# Substitutions in a minibinder against a Capnocytophaga WG repeat protein

A tryptophan, with a tyrosine right beside it in a helix, is the landmark of the site explored here on a WG repeat protein from Capnocytophaga. The target sequence may be just one domain of that protein, and its partner is a helical minibinder of 63 residues.

Target sequence: MKWNYLWIFLYCFVCEVQGQNNWYSNYNYIESFNEGVAIVRKNNKCAVVDFKGKEIIPLEYDEIKRIDRIFFKVRKNSRYGLFDKEGKLLIDVNYEDVGIFVDGLATVKRNGKYGMINESKNNVVPFQYDYIDKLSEGLILFKKNYKYGYLNKKGKEIIPPIYDRATPFKLRCAIVTINNCEFKIEKKGW

Starting binder: DNEMKQMILKFLEDEMSVLQRIFSKLAKLHKKDPGSKAIISAIHMTIDMMEAVDKEYKKVEAQ

Computed backbone of the complex, before any changes:
């Protein structure tokens, strides 16, 4: 504890000797740094900067939210996209909603329906679902026409939408409901 | 030793936490007195220390 304050004071002296880059004065607000980057704001726009003030994600977005320390969900003109912490655009900024990548798949929303894309930005699950959950134990819970079913990673409906309620598979099992009757189902060789 | 590695990583996390709190306080002070050279220098120092801690964390983590 005490030596931490000593380092701060010693560093102040060194900083004045080595010159200064006052990039932080360019922004109205700077969030805390995490994983070497911080969200910054200027004039109702957001960016992401590194410790040197380099804009890893440019000052263009109406909103930026950090997810799981390594993803940045961005919004511009009521459309969403996804960046990584190195500034690589993972999901183009043209969806009504986006999730993060889980085992190579991300949920995206377009024209009021959910689908899924892979890391190559190819559409794996077509945009026809009312809801799609995250990948869980190789299966993806979905809702279509008020019923729940399960997709595989390739977008095939392994279990058609027949359940009134359903949970993701956990510990090889899921809880499902048909006509107010609750059942536990086990993951088979799917 | 993996126990030594985890102890070092915990120490660096605690250091980063302290530095982030100091940065937050300095950012507030800077808004109230934007021309203060002392506050600007302290912010600069705190950011460079956070960078140094982050670099050391990543080095230890990769071992």
């Amino acid at each position: 504890m005490k030596w931490n304050y000593l380092w701060i004071f010693l560093y102040c002296f060194v900083c004045e000797v080595q010159g200064q880059n006052n990039w932080y004065s360019n922004y109205n607000y700077i969030e805390s740094f995490n994983e070497g980057v911080a969200i910054v704001r200027k004039n109702n726009k957001c960016a992401v900067v590194d410790f040197k003030g380099k804009e890893i994600i440019p000052l263009e977005y109406d909103e930026i939210k950090r997810i799981d320390r390594i993803f940045f969900k961005v919004r511009k003109n009521s459309r969403y996209g996804l960046f990584d912490k190195e500034g690589k655009l993972l999901i183009d900024v043209n969806y009504e909603d986006v999730g993060i990548f889980v085992d190579g798949l991300a949920t995206v929303k377009r024209n009021g329906k959910y689908g899924m894309i892979n890391e190559s930005k190819n559409n794996v699950v077509p945009f026809q679902y009312d809801y799609i959950d995250k990948l869980s134990e190789g299966l993806i819970l979905f809702k279509k026409n008020y019923k729940y079913g399960y997709l595989n990673k390739k977008g095939k409906e392994i279990i058609p939408p027949i359940y009134d309620r359903a949970t993701p598979f956990k510990l090889r099992c899921a809880i499902v409901t048909i006509n107010n009757c609750e059942f536990k189902i086990e993951k088979k060789g799917w | 030793d993996n126990e030594m590695k985890q102890m070092i990583l915990k120490f660096l996390e605690d250091e980063m936490s302290v530095l982030q709190r100091i940065f937050s306080k300095l950012a507030k002070l800077h808004k109230k007195d934007p021309g203060s050279k002392a506050i600007i220098s302290a912010i600069h120092m705190t950011i460079d220390m956070m960078e140094a801690v982050d670099k050391e964390y990543k080095k230890v983590e990769a071992q």

Every structure and outcome below is a computed prediction, and none has been tested in the laboratory. Each step makes one or two substitutions in the parent, meaning the best design so far, and is compared with it.

## Step 1: Q20->K and F23->Y

What happens when the binder's first helix gains a positive charge through Q20->K and a ring hydroxyl through F23->Y? The modelled interaction gets weaker, so the starting design remains the parent. Neither design can be placed reliably on the target, which leaves no contacts to explain the loss.

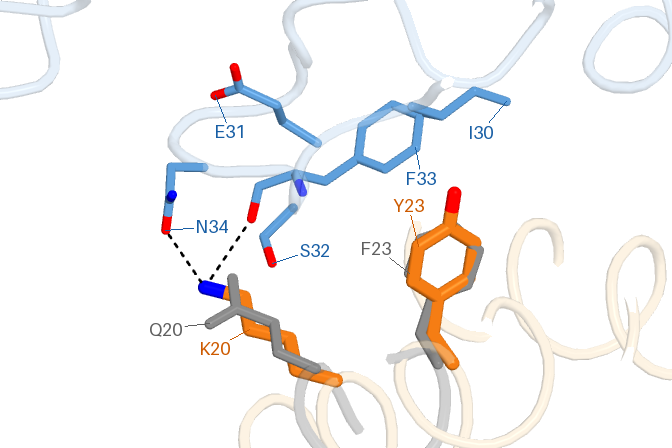
Binder substitutions Q20->K and F23->Y, with old side chains in gray, new ones in orange, and target residues I30, E31, S32, F33 and N34 in blue. Only one of the repeated predictions is pictured each time, with dashes for its possible hydrogen bonds; the text counts only contacts that most of the models share.

## Step 2: A42->V

Does A42->V, a larger, branched side chain in the binder's second helix, make a difference? The modelled interaction stays about the same, and the substitution is not kept. With alanine or valine, the binder's position is uncertain.

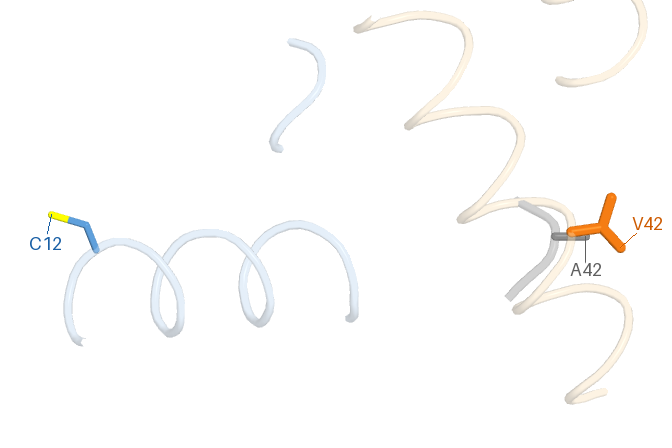
Binder substitution A42->V, shown with target C12.

## Step 3: F23->Y

How does F23->Y fare alone in the binder's first helix? It weakens the modelled interaction, and phenylalanine stays. The added hydroxyl is thus unfavorable in this parent even without lysine at position 20, although the placement is too doubtful to show why.

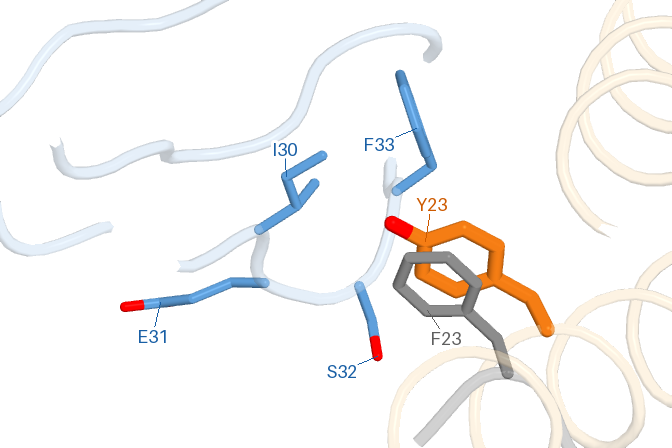
Binder substitution F23->Y, with target I30, E31, S32 and F33.

## Step 4: E15->D and E51->K

What if E15->D shortens an acidic side chain in the binder's first helix while E51->K reverses a charge in the second? The predicted interaction is weaker, and both are dropped. No dependable contacts exist before or after, and either substitution could be responsible.

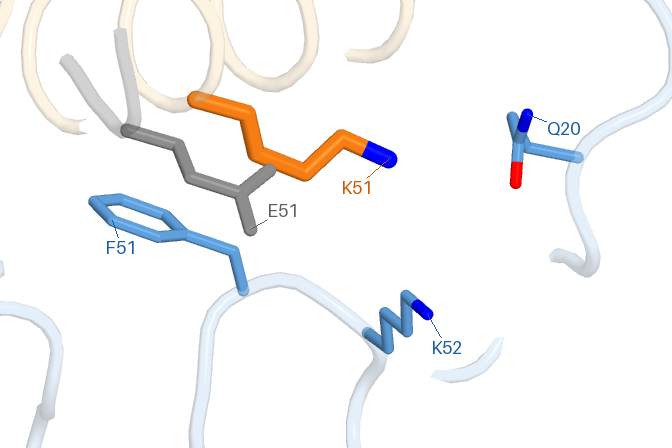
Binder substitution E51->K, with target Q20, F51 and K52.

## Step 5: I40->M and E51->N

How does the binder respond to I40->M and E51->N, both in its second helix? Its modelled interaction weakens, leaving the parent unchanged. The pair trades a branched side chain for a flexible one and removes a negative charge, but the two effects cannot be separated or traced to trustworthy contacts.

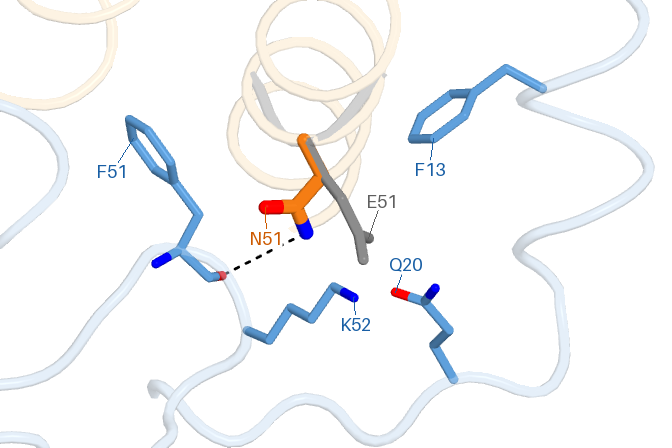
Binder substitution E51->N, with the parent laid onto the new pose and target F13, Q20, F51 and K52 drawn.

## Step 6: E15->I and M45->K

What comes of pairing E15->I in the binder's first helix with M45->K in its second? The result is a weaker modelled interaction, so neither carries forward. One position loses a charge and the other gains one, yet the binder still lacks a well-defined seat that might explain the outcome.

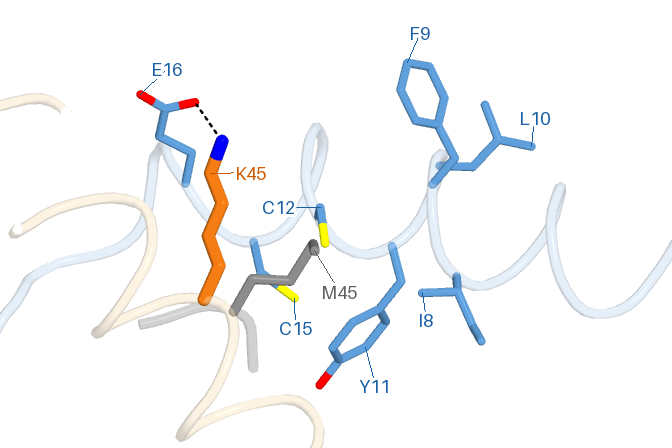
Binder substitution M45->K, with target residues including I8, F9, Y11, C12 and E16.

## Step 7: I47->M

What does I47->M do, keeping this position in the binder's second helix nonpolar but removing its branch? The interaction is predicted to get weaker, and isoleucine stays. Side-chain shape may matter here, though neither complex is reliable enough to confirm it.

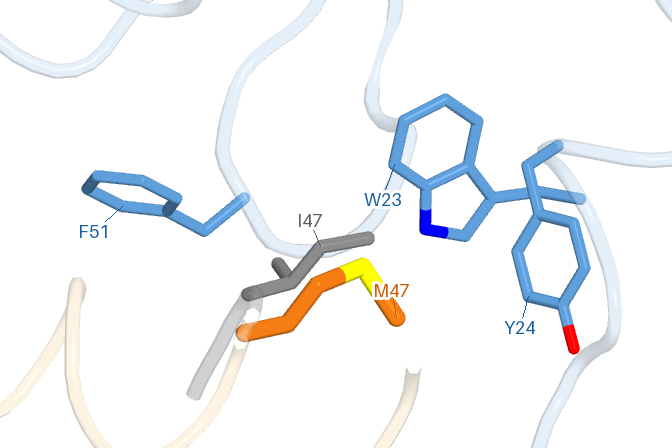
Binder substitution I47->M, with target W23, Y24 and F51.

## Step 8: I47->Y

And what of an aromatic ring at the same binder position, I47->Y? This also makes the modelled interaction weaker and is set aside. Since both a flexible chain and a large ring trail isoleucine, a compact, branched shape may be preferred, but the pose remains unresolved.

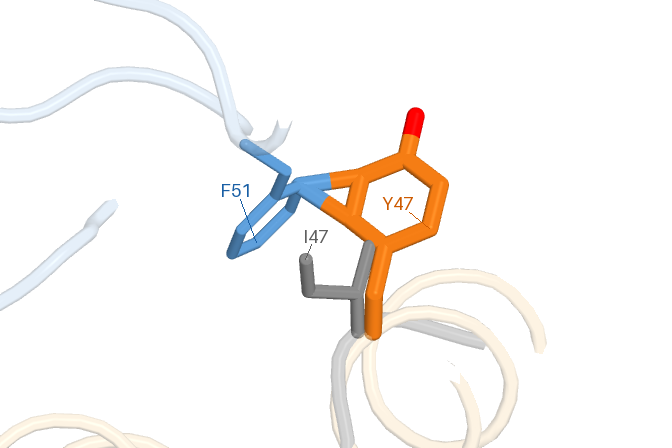
Binder substitution I47->Y and target F51, with the parent superimposed on the new pose.

## Step 9: D48->S

Does it matter if D48->S replaces a carboxylate with a small hydroxyl group in the binder's second helix? The modelled interaction is essentially unchanged, and the parent keeps its aspartate. With neither design securely placed, this says little about the residue's role in a defined interface.

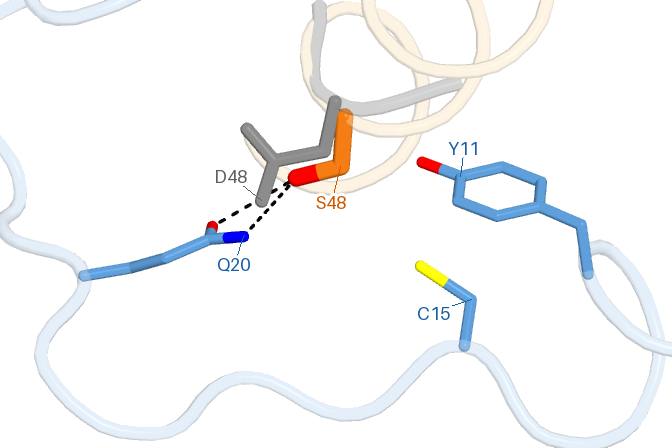
Binder substitution D48->S, with target Y11, C15 and Q20 and the parent overlaid on the new pose.

## Step 10: F23->L and D54->M

What follows when F23->L removes a ring from the binder's first helix and D54->M removes a charge from its second? Together they weaken the modelled interaction, and both are discarded. The contacts are too uncertain to interpret, so neither can be singled out.

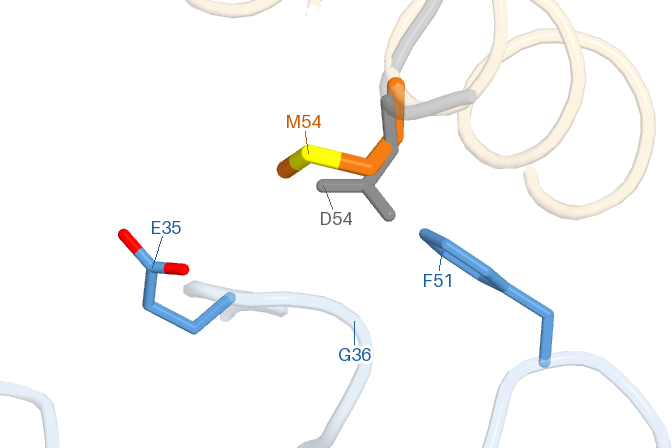
Binder substitution D54->M, with target E35, G36 and F51.

## Step 11: Q20->N

What is the effect of Q20->N, which shortens an amide side chain in the binder's first helix by one carbon? The modelled interaction gets much stronger, and this design becomes the parent.

Whereas the glutamine version has no reliable placement, the binder now takes a defined position. Its N20 rests against target S32 and F33 and forms a hydrogen bond to the backbone of F33. Asparagine offers the same chemical group as glutamine with less reach and flexibility. A plausible reading is that the shorter side chain meets this target loop at a distance that lets the rest of the helix settle in.

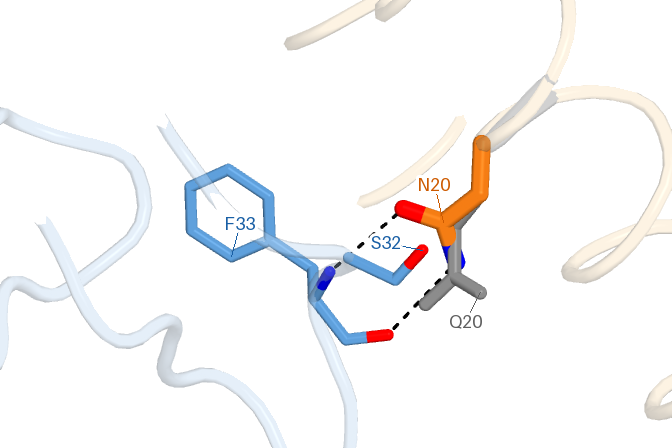
Binder substitution Q20->N beside target S32 and F33, with the previous parent laid onto the new pose.

## Step 12: N20->Y

How does N20->Y, with a larger side chain that can still form hydrogen bonds, affect the binder? The modelled interaction becomes weaker, so asparagine is retained.

Binder Y20 hydrogen-bonds to target Y29 and the backbone of I30 and lies against E31 and S32, but it gives up asparagine's hold on F33. The binder shifts: its K58 now touches target E35, while its F23 leaves target F33 and its H30 loses a hydrogen bond to target S25. The new contacts apparently do not repay those displaced.

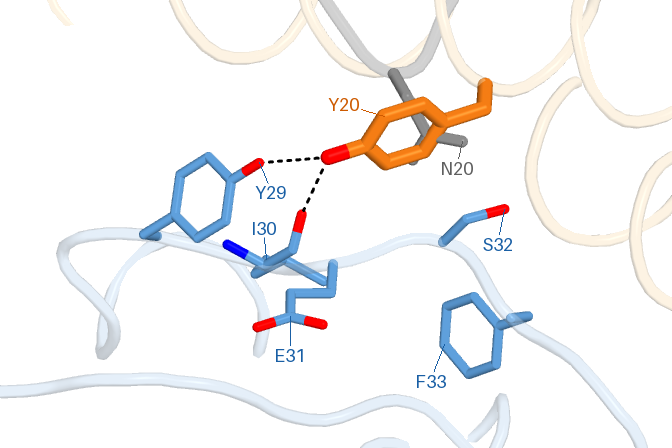
Binder substitution N20->Y, with target residues Y29 through F33.

## Step 13: N20->E

What if the same binder position turns acidic, through N20->E? The predicted interaction is far weaker, and N20 again stays. The defined pose, with its contacts to target S32 and F33, gives way to an uncertain one. Glutamate has the length of glutamine, and its charged side chain cannot donate a hydrogen bond, so both reach and chemistry may be at fault.

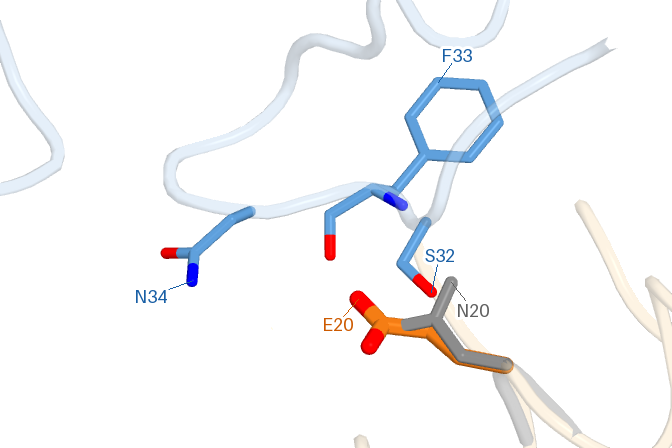
Binder substitution N20->E, with the variant laid onto the parent's pose beside target S32, F33 and N34.

## Step 14: E51->P

What does E51->P in the binder's second helix bring? It gives a weaker modelled interaction and is not carried forward.

In the parent, binder E51 leans on target F51 and forms a salt bridge with target K52. Proline still touches that ring, but the salt bridge is gone and the binder moves. The lost charge pairing may explain the result, as may proline's tendency to distort a helix.

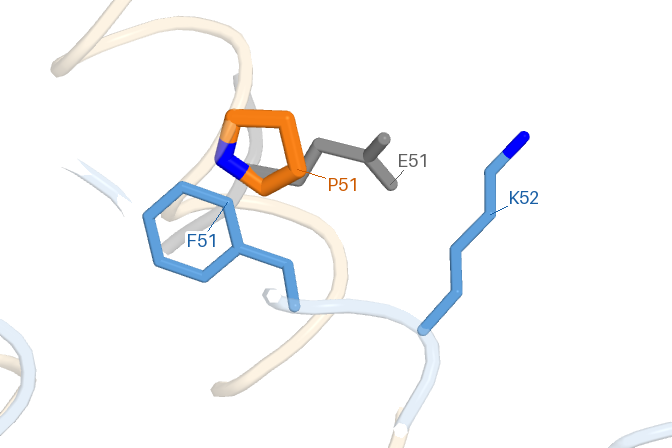
Binder substitution E51->P, with target F51 and K52.

## Step 15: K31->R and H44->S

How do K31->R in the binder's first helix and H44->S in its second fare together? The modelled interaction weakens sharply, and the parent stands.

Before the change, binder K31 hydrogen-bonds to the backbone of target Y27 and N28. Binder H44 hydrogen-bonds to target Q20, N22 and Y24 and also sits against Q20 and Y24. Afterward, the binder cannot be placed with any assurance. Arginine's broader tip may fit the backbone poorly, or serine may fall short of histidine's partners, but neither substitution is tested alone.

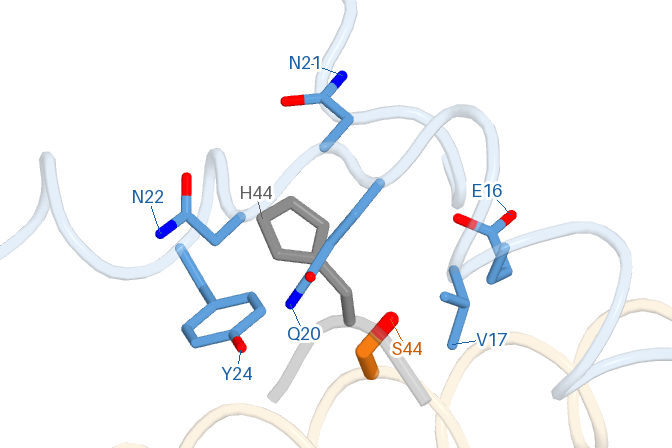
Binder substitution H44->S, with target residues including Q20, N21, N22 and Y24.

## Step 16: H44->D and D54->Y

What happens when the binder's second helix takes both H44->D and D54->Y? The modelled interaction gets stronger, and both join N20 in the new parent.

Binder D44 keeps the contact with target Q20 and the hydrogen bond to Y24, but loses histidine's hydrogen bonds to Q20 and N22. Where binder D54 touches only target F51, Y54 spreads over E35, G36 and F51 and hydrogen-bonds to the backbone of E35. The pose also adjusts, bringing binder I47 against target Q20 and binder D48 against target Q18, with a hydrogen bond to its backbone.

An aromatic ring plausibly suits target F51 better than a carboxylate does, and the smaller residue at binder position 44 may let the helix reseat. Because the substitutions arrive together, the credit belongs to the pair.

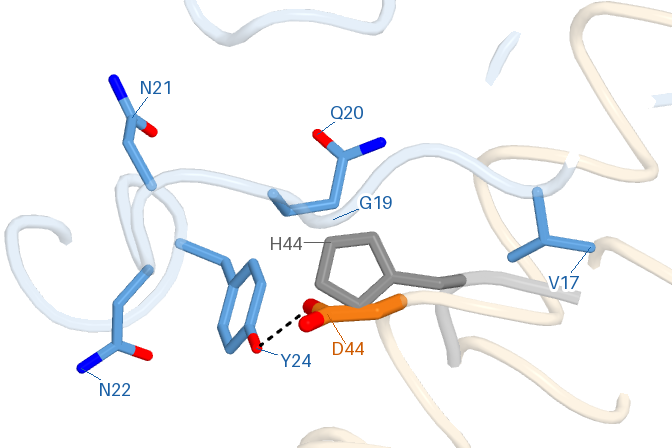
Binder substitution H44->D, with target residues including V17, Q20, N22 and Y24.

## Step 17: D44->Y

What does another tyrosine in the binder's second helix do, this time through D44->Y? It leaves the modelled interaction much weaker, so aspartate stays.

Binder Y44 lies against target N21 and Y24, without aspartate's hydrogen bond to Y24 or its contact with Q20. As the binder shifts, its first helix suffers too: F23 parts from target F33, H30 loses its hydrogen bond to target S25, and K31 loses its bond to the backbone of target N28. Tyrosine may be too bulky for a spot that accommodates histidine or aspartate.

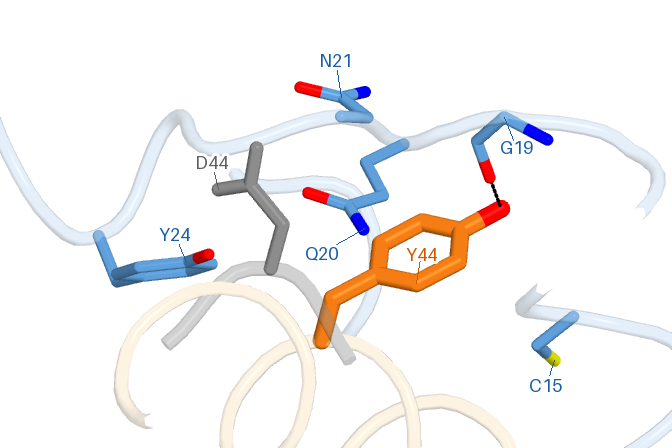
Binder substitution D44->Y, with target C15, G19, Q20, N21 and Y24.

## The final design

The best design comes from step 16 and carries Q20->N, H44->D and D54->Y. Its modelled interaction is far stronger than that of the starting binder, and its interface is predicted with confidence.

Final binder: DNEMKQMILKFLEDEMSVLNRIFSKLAKLHKKDPGSKAIISAIDMTIDMMEAVYKEYKKVEAQ

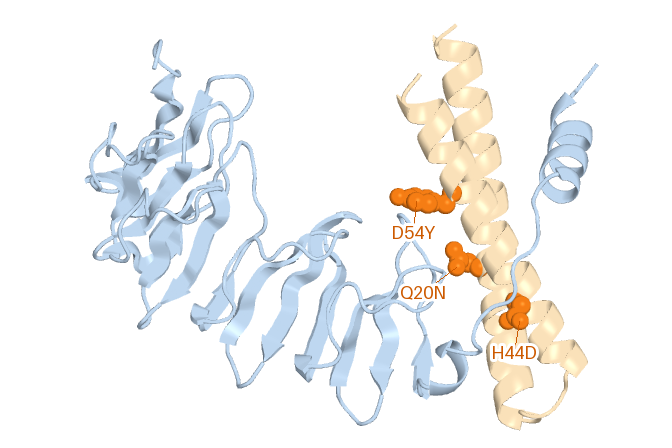
The whole final complex, with the target in pale blue, the binder in pale orange, and side chains that differ from the start as orange spheres.

## What this target wants from a binder

Most clearly, the predictions favor a short, neutral amide at binder position 20, where asparagine meets the backbone of target F33. They also favor aspartate at 44, bonded to target Y24, in combination with tyrosine at 54, which covers target E35, G36 and F51.

Nonpolar side chains meet the target's aromatic rings in the final model. Binder F23 lies on target I30 and F33, binder I43 on Y24, binder I47 on W23, Y24 and F51, and binder M50 on F33 and F51. Binder F11 and E15 also touch target I8. Of these binder positions, 11, 43 and 50 are never varied, so their preferences are untested.

Polar contacts complete the predicted interface. Binder H30, K31 and D48 hydrogen-bond to target S25, the N28 backbone and the Q18 backbone, respectively. Binder E51 pairs with target K52, and binder K58 with target E35, although the like charge of target K85 is close by.

The predictions argue against glutamine, glutamate or tyrosine at binder position 20, tyrosine at 44 and proline at 51. Tyrosine at 23 and methionine or tyrosine at 47 are also disfavored, though only on evidence from designs whose placement is uncertain.